# Reshaping a nanobody against a Clostridium DUF4180 protein

The surface this nanobody covers is a patch of helix and loop on a DUF4180 domain-containing protein from Clostridium. Acidic side chains and an arginine sit there among glutamines and hydrophobic residues. Every structure and every effect on binding described here comes from computation, with nothing measured.

Target sequence: MNFTYQIIPCNTGSYLDIIAAKNRIETEQHAIDLMCLCTENNTNNLCVHSQALSDQFFLLSSGSAGGILQKFVNYHIRTAIVLETGMELPVRFQEMMLEANKGNEFHFFFSKNEAEQWLMCVQGRLSHG

Starting nanobody: QVQLVESGGGSVQAGGSLRLSCAASGNTLSTYIVGWFRQAPGKEREGVAALRVAVLIKYYADSVKGRFTVSLDNAKNTVYLQMNSLKPEDTALYYCAAVSSGDSGDSLDPGAYAYWGQGTQVTVSA

The two are predicted to dock like this:
């Protein structure tokens, strides 16, 4: 599968930034391909933009999100999903997002800056009082 | 592959409401993202709202969130934009646009869209 991606260096390592994917990310095999890409680039930190995800990912009943995210959890890939600005998700998906964001394995964000902070890739101003 | 016709534009006083319609023909909207865009004189076209039809995921610009609602009538193959609490700054030519959800980029970016209607004017007086 072909990904449009970049490696973003951070003060504590790097993360793989998935900007787009031909045919959209939908299956466990796509998750395996992303894990391989993480390994090739010496990182366990992954950022996926929602524009790279299939419509099926956002239908919880499809099993797409569950299969993909569980694969990343099993292989210890910290995954930030950056949602498009203005996006409103179905209530059942929102509930899953809130529960996921209580954990430390994968998180959903509406801001890339917040995603980078969660991936421990802080760039820019720190609070000084 | 899909043709779009907007309707429902008009003049209204501030605080009023209008409902725009985007009727599609030539193909069902079921695999499309449908977006509403607007262009005021001297400004660039901007995204207002969008609907990813297959999954009913909605998108809103911050400037209209809470006031505008996008919805679908599947039987009529029509997407609506309900505009409440209208303000003079909402005055613009409003466009409906569509793109296959497999080809989409940012849902509120006019550059991501392939099929366009001709527009319907909305004028909000103080």
């Amino acid at each position: 599968m072909n990904f449009t991606y970049q490696i973003i260096p951070c003060n504590t390592g790097s993360y793989l930034d998935i900007i787009a994917a031909k045919n959209r990310i939908e299956t466990e095999q796509h998750a395996i391909d992303l894990m391989c890409l993480c390994t090739e680039n010496n990182t366990n930190n992954l950022c996926v933009h929602s524009q790279a995800l299939s419509d099926q990912f956002f239908l919880l009943s499809s099993g797409s999100a569950g299969g993909i995210l569980q694969k990343f959890v099993n292989y210890h890939i910290r995954t930030a999903i950056v949602l498009e600005t203005g996006m409103e998700l179905p209530v059942r998906f929102q509930e899953m997002m809130l529960e996921a964001n209580k954990g430390n394995e994968f998180h959903f964000f509406f801001s890339k800056n917040e995603a980078e902070q969660w991936l421990m890739c802080v760039q820019g101003r720190l609070s000084h009082g | 592959q899909v043709q779009l016709v907007e309707s429902g534009g008009g003049s209204v006083q501030a605080g009023g409401s209008l409902r725009l319609s985007c009727a599609a023909s030539g193909n069902t909207l079921s695999t499309y993202i449908v977006g509403w865009f607007r262009q005021a004189p001297g400004k660039e076209r901007e995204g207002v709202a969008a609907l990813r039809v297959a999954v009913l995921i909605k998108y809103y610009a911050d400037s209209v969130k809470g006031r505008f609602t996008v919805s679908l009538d599947n039987a009529k193959n029509t997407v609506y934009l309900q505009m409440n609490s209208l303000k003079p700054e909402d005055t613009a030519l409003y466009y409906c646009a569509a793109v296959s959800s497999g080809d989409s980029g940012d849902s509120l970016d006019p550059g991501a869209y392939a099929y366009w209607g001709q527009g319907t004017q909305v004028t909000v007086s103080a």

Numbering runs sequentially along each chain, not by an antibody scheme. At the start, the binder's CDR2 residues R52 and V55 meet target D55, while binder residues 57 to 60 lie along the target loop from E84 to L89. CDR3 reaches target R24, D55 and E84. Each mutant is built from the incumbent, the best design so far, and compared with it. Swaps always refer to the binder.

## 1. Y59->F + S101->R

Together, Y59->F + S101->R are predicted to improve binding. In CDR2, F59 lies against target E84, G86 and M87 just as the tyrosine did, so the hydroxyl appears dispensable. In CDR3, S101 offered target D55 a hydrogen bond. R101 forms a salt bridge with it and rests against target R24, making a backbone hydrogen bond there despite their shared positive charge.

Binder R52 gains a salt bridge to target E84, and binder G105 a backbone bond to target Q51, while binder G102 and S104 lose theirs to R24. Better charge pairing plausibly explains the gain, though neither swap is tested alone. Both are carried forward.

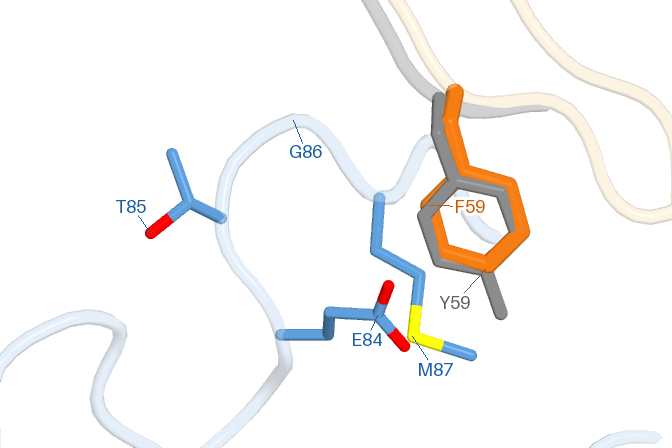
Y59->F beside target E84, G86 and M87, with the old side chain gray, the new one orange and target residues blue. Each close-up shows one of several predicted models, with close polar atoms joined by dashes; a bond that most other predictions lack is treated as absent in the text.

## 2. K58->N + R101->Y + S104->I

The swaps K58->N + R101->Y + S104->I are predicted to be severely damaging, and the model cannot place this mutant reliably. Binder K58 bonded to target E88 through its backbone, which asparagine could also do, and binder S104 only grazed target R24 and Q51. Tyrosine at 101 cannot supply the salt bridge to target D55, making it a reasonable suspect. The incumbent stays.

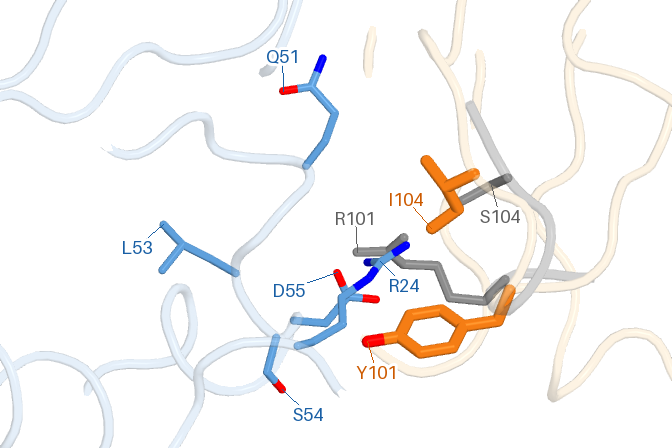
R101->Y and S104->I near target R24, Q51 and D55.

## 3. R101->W + G105->F

With R101->W + G105->F, binding is predicted to weaken sharply. No dependable docking emerges, so only the old contacts offer clues. Tryptophan removes the charge that faced target D55. Phenylalanine replaces a CDR3 glycine whose backbone bonded to target Q51, and it may crowd or stiffen that turn. Neither swap is kept.

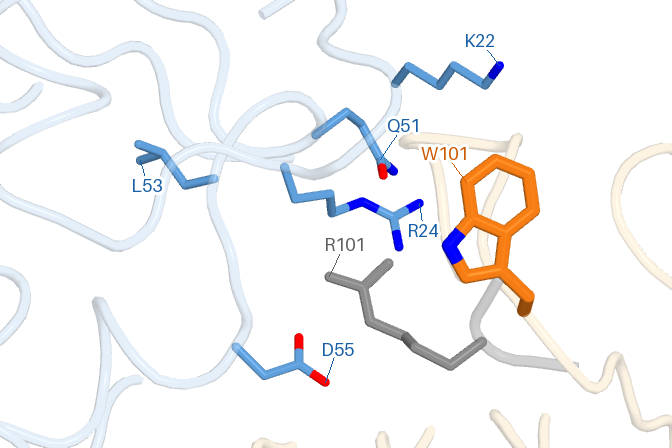
R101->W, overlaid on the earlier design's pose, near target R24, L53 and D55.

## 4. R52->G + R101->K

The mutant R52->G + R101->K underperforms badly in silico, with its position on the target left uncertain. Binder R52 formed salt bridges with target D55 and E84, and glycine has no side chain to reach either. Lysine preserves the charge at 101 but lacks arginine's flat, hydrogen-bonding guanidinium group. Whether lysine would serve with R52 intact remains open, and the incumbent keeps its arginines.

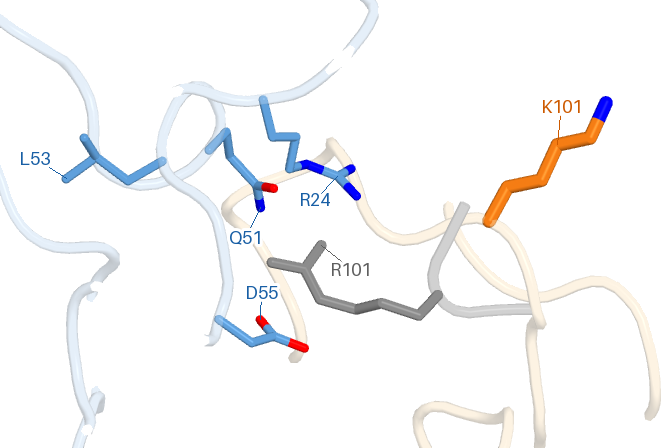
R101->K, superimposed on the earlier design's pose, near target R24, L53 and D55.

## 5. V55->Y + G102->S

The pair V55->Y + G102->S is predicted to be helpful. In CDR2, valine touched target D55 and L59. Tyrosine keeps that contact, extends onto target Q56 and hydrogen bonds to it. A ring with a polar tip suits a helix face that mixes leucine with polar residues.

Binder residue 102 only brushes target R24 as either glycine or serine, so Y55 is the likelier contributor. Nearby, binder I57 trades contact with target F58 for D55, and binder R101 lies less closely against D55 while keeping its salt bridge. This mutant becomes the incumbent.

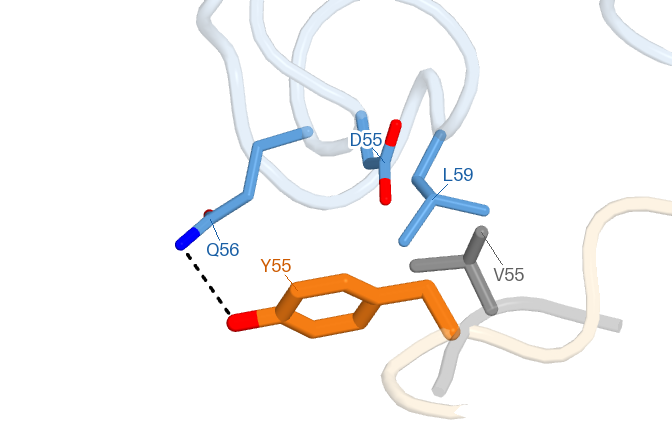
V55->Y beside target D55, Q56 and L59.

## 6. I57->Y + F59->R + S102->W

Combining I57->Y + F59->R + S102->W is predicted to impair binding greatly, and no trustworthy complex results. Binder I57 nestled against target D55 and M87, where tyrosine may be too large. Binder F59 covered target E84, G86 and M87. Arginine could in principle pair with E84, but it gives up the broad nonpolar ring. Tryptophan also adds bulk near target R24. These effects cannot be separated, and all three swaps are dropped.

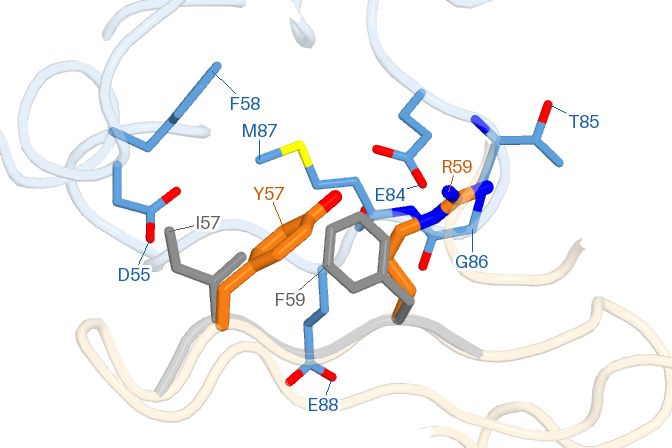
I57->Y and F59->R, laid onto the earlier design's pose, near target D55, F58, E84 and M87.

## 7. I33->V + S107->D

In silico, I33->V + S107->D underperforms by a wide margin and yields no reliable placement. Binder I33, in CDR1, had no lasting contact with the target, so any effect of shortening it is probably indirect. Binder S107, in CDR3, hydrogen bonded to target E84 through both backbone and side chain. Aspartate there adds a negative charge next to binder D106, already close to E84, and that cluster may be unfavorable. The incumbent stands.

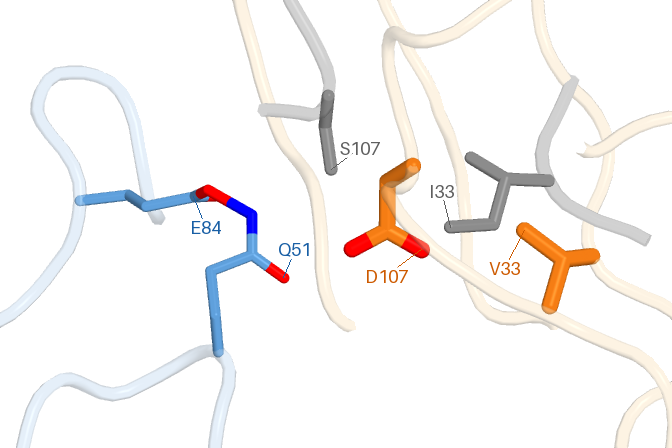
S107->D and I33->V, with target Q51 and E84 drawn.

## 8. K58->M + S102->L + S104->T

The combination K58->M + S102->L + S104->T is predicted to be very harmful, and the model fails to settle on a binding mode. The old contacts do not explain why. Methionine could keep the backbone bond from binder position 58 to target E88, and the two serines scarcely met the target. None of the swaps is retained.

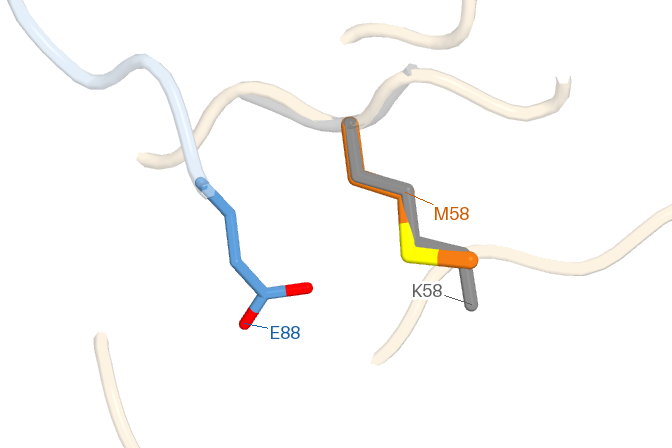
K58->M, placed on the earlier design's pose, beside target E88.

## 9. Y55->F + F59->H

Although both positions stay aromatic, Y55->F + F59->H is predicted to weaken binding drastically, leaving no credible docking. Phenylalanine at 55 lacks the hydroxyl for the hydrogen bond to target Q56. Histidine at 59 offers a smaller, more polar ring to target G86 and M87. Either change could be responsible, so the incumbent retains Y55 and F59.

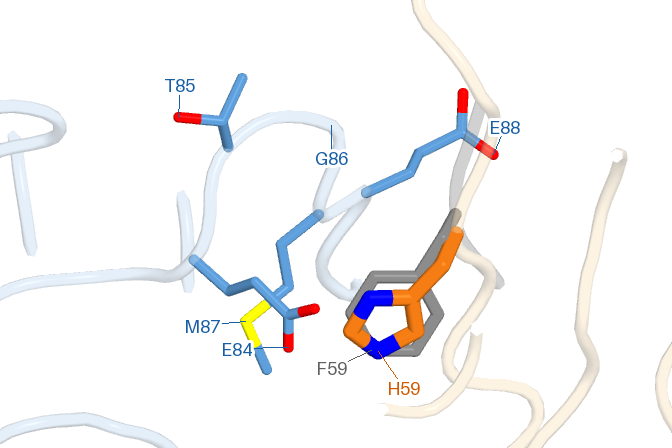
F59->H near target E84, G86 and M87.

## 10. R52->N + K58->P + R101->Y

Large damage is predicted for R52->N + K58->P + R101->Y, whose placement is again uncertain. Neutral residues replace both arginines that paired with target D55, and the bridge to target E84 goes with R52. Proline has no backbone NH and restricts the chain, so it may also disturb the main-chain pairing of binder position 58 with target E88. The incumbent is unchanged.

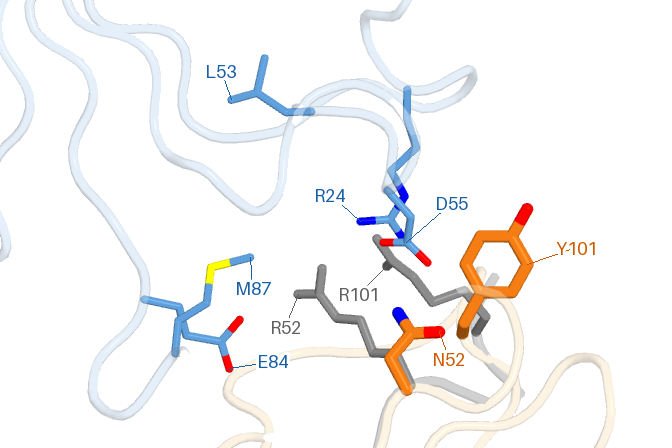
R101->Y and R52->N, overlaid on the earlier design's pose, near target R24, D55 and E84.

## 11. R101->S + D106->N

The swaps R101->S + D106->N are predicted to impair binding substantially. Back at its starting serine, binder position 101 keeps a backbone bond to target R24 but loses its packing there and its salt bridge to D55. Binder N106 removes a negative charge near target E84, yet only skims E84 and Q51. Binder R52 also loses its bridge to E84 and now sits near the positive R24. Any relief from repulsion seems too small to cover these losses, and the mutant is set aside.

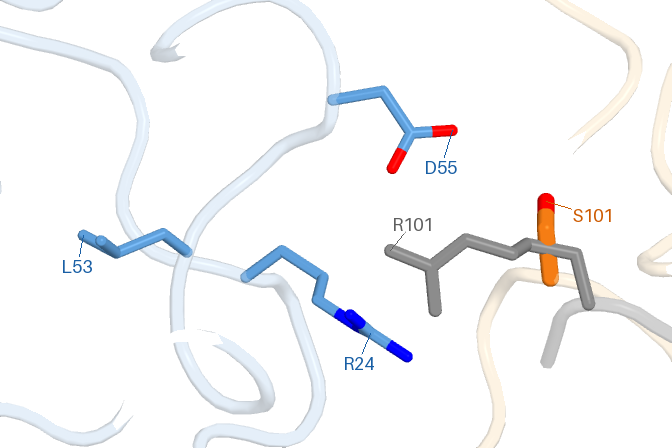
R101->S near target R24, L53 and D55.

## 12. R101->A + D106->Q

The mutant R101->A + D106->Q is predicted to be strongly damaging. Binder A101 keeps no consistent contact with the target. Q106 does lie against target E84 without aspartate's repelling charge. However, binder R52 again exchanges its E84 bridge for proximity to target R24, and binder Y55 slips off target L59. Shortening 101 and altering 106 thus appears to unsettle CDR2 as well. The incumbent holds.

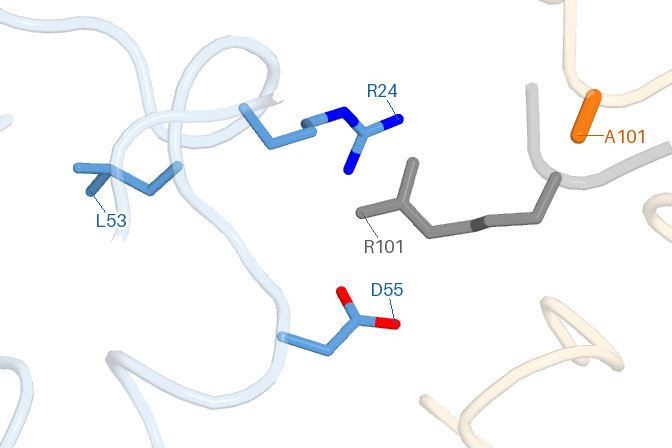
R101->A near target R24, L53 and D55.

## 13. L56->G + D106->Y + S107->D

Taken together, L56->G + D106->Y + S107->D are predicted to strengthen binding. Binder position 56, in CDR2, makes no sustained target contact before or after. At 106, a carboxylate close to target E84 gives way to a ring lying across target Q51 and E84. Binder D107 keeps the backbone bond to E84 and rests against it, although it loses serine's side-chain hydrogen bond and brings a like charge.

S107->D also appeared in mutant 7, so its effect may depend on its companions. Here D106 is gone and I33 is intact, and either difference could matter. All three swaps enter the incumbent.

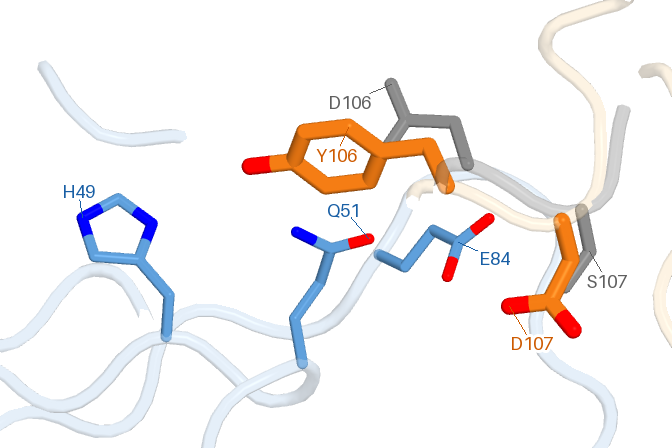
D106->Y and S107->D near target H49, Q51 and E84.

## 14. F59->Y + R101->T + Y106->T

The set F59->Y + R101->T + Y106->T underperforms heavily in silico. The binder shifts, and neither threonine stays in contact with the target, probably because both are too short. Binder Y59 still meets target E84 and M87 but leaves G86. Binder R52 loses its bridge to E84 and nears target R24, D107 loses its backbone bond to E84, and Y55 loses its bond to target Q56. Since Y59 covered G86 in the starting design, the threonines seem the likelier cause. The incumbent remains.

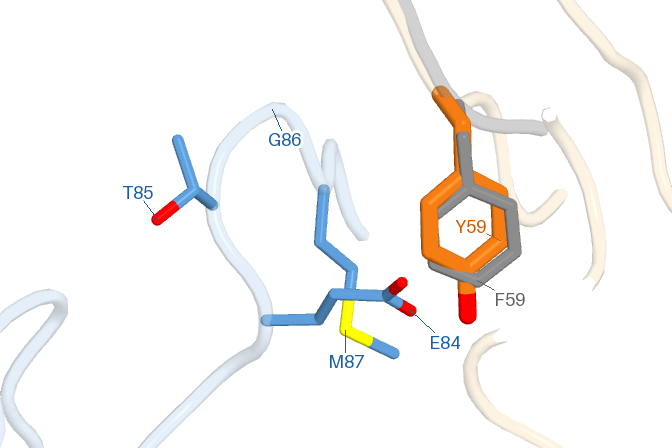
F59->Y beside target E84, G86 and M87.

## 15. Y55->Q + Y106->S

Y55->Q + Y106->S is predicted to be highly harmful. Binder Q55 touches target D55 but loses Q56 and L59, while S106 barely reaches target E84. The binder moves: its F59 leaves target G86, its I57 trades target D55 for L89, and its R52 leans on D55, losing the E84 bridge and approaching R24. This happens with R101 present, which suggests that one or both tyrosines help hold the orientation. Both stay in the incumbent.

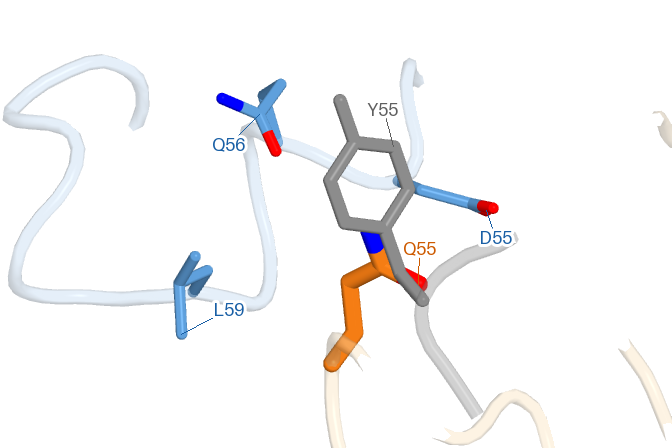
Y55->Q beside target D55, Q56 and L59.

## 16. Y55->G + I57->A

Binding is predicted to weaken severely with Y55->G + I57->A, and the model finds no convincing arrangement. Binder Y55 covered target D55, Q56 and L59, and binder I57 lay against target D55 and F58. Glycine and alanine probably leave too little CDR2 surface to grip this helix. Neither swap is adopted.

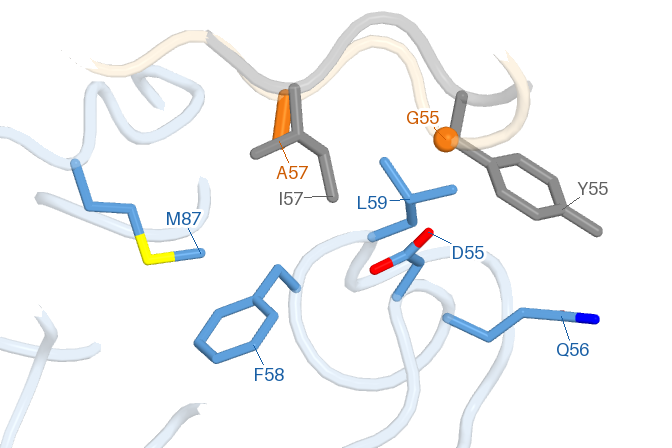
Y55->G and I57->A, set on the earlier design's pose, near target D55, Q56, F58 and L59.

## What this target wants from a binder

The best design is mutant 13, which carries V55->Y + L56->G + Y59->F + S101->R + G102->S + D106->Y + S107->D. It far outperforms the starting nanobody in silico, and its interface is modelled with confidence.

Final nanobody: QVQLVESGGGSVQAGGSLRLSCAASGNTLSTYIVGWFRQAPGKEREGVAALRVAYGIKFYADSVKGRFTVSLDNAKNTVYLQMNSLKPEDTALYYCAAVSRSDSGYDLDPGAYAYWGQGTQVTVSA

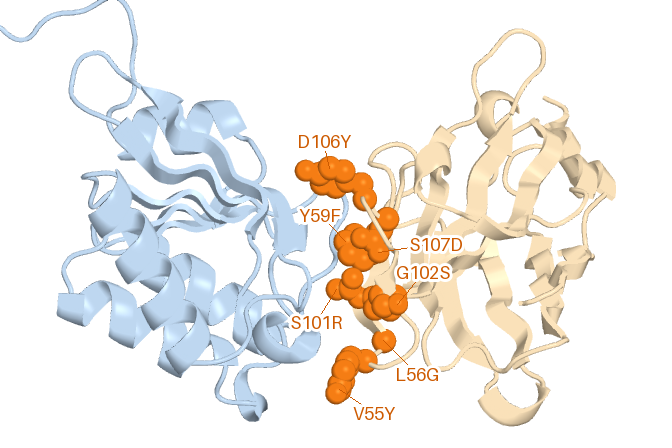
The final complex, with the target pale blue, the binder pale orange and side chains that differ from the start as orange spheres.

Every mutant changes several residues, so preferences at single positions are inferences. The predictions favor arginine at binder positions 52 and 101, both pairing with target D55 and R52 also reaching E84. Around them they favor broad side chains: Y55 over target Q56 and L59, with a hydroxyl for Q56; I57 against D55 and F58; F59 over E84, G86 and M87; and Y106 across Q51 and E84.

The favored design also keeps backbone hydrogen bonds from binder K58, Y60, R101 and D107 to target E88, G86, R24 and E84, respectively, and its S104 bonds to R24. Binder G56 and S102 have no clear role in contact.

The predictions argue against replacing either arginine, trimming the side chains at 55, 57 or 106, or putting a more polar residue such as histidine or arginine at 59. More tentatively, they suggest avoiding proline at 58, bulky additions at 102, 104 or 105, and aspartates at both 106 and 107 beside target E84.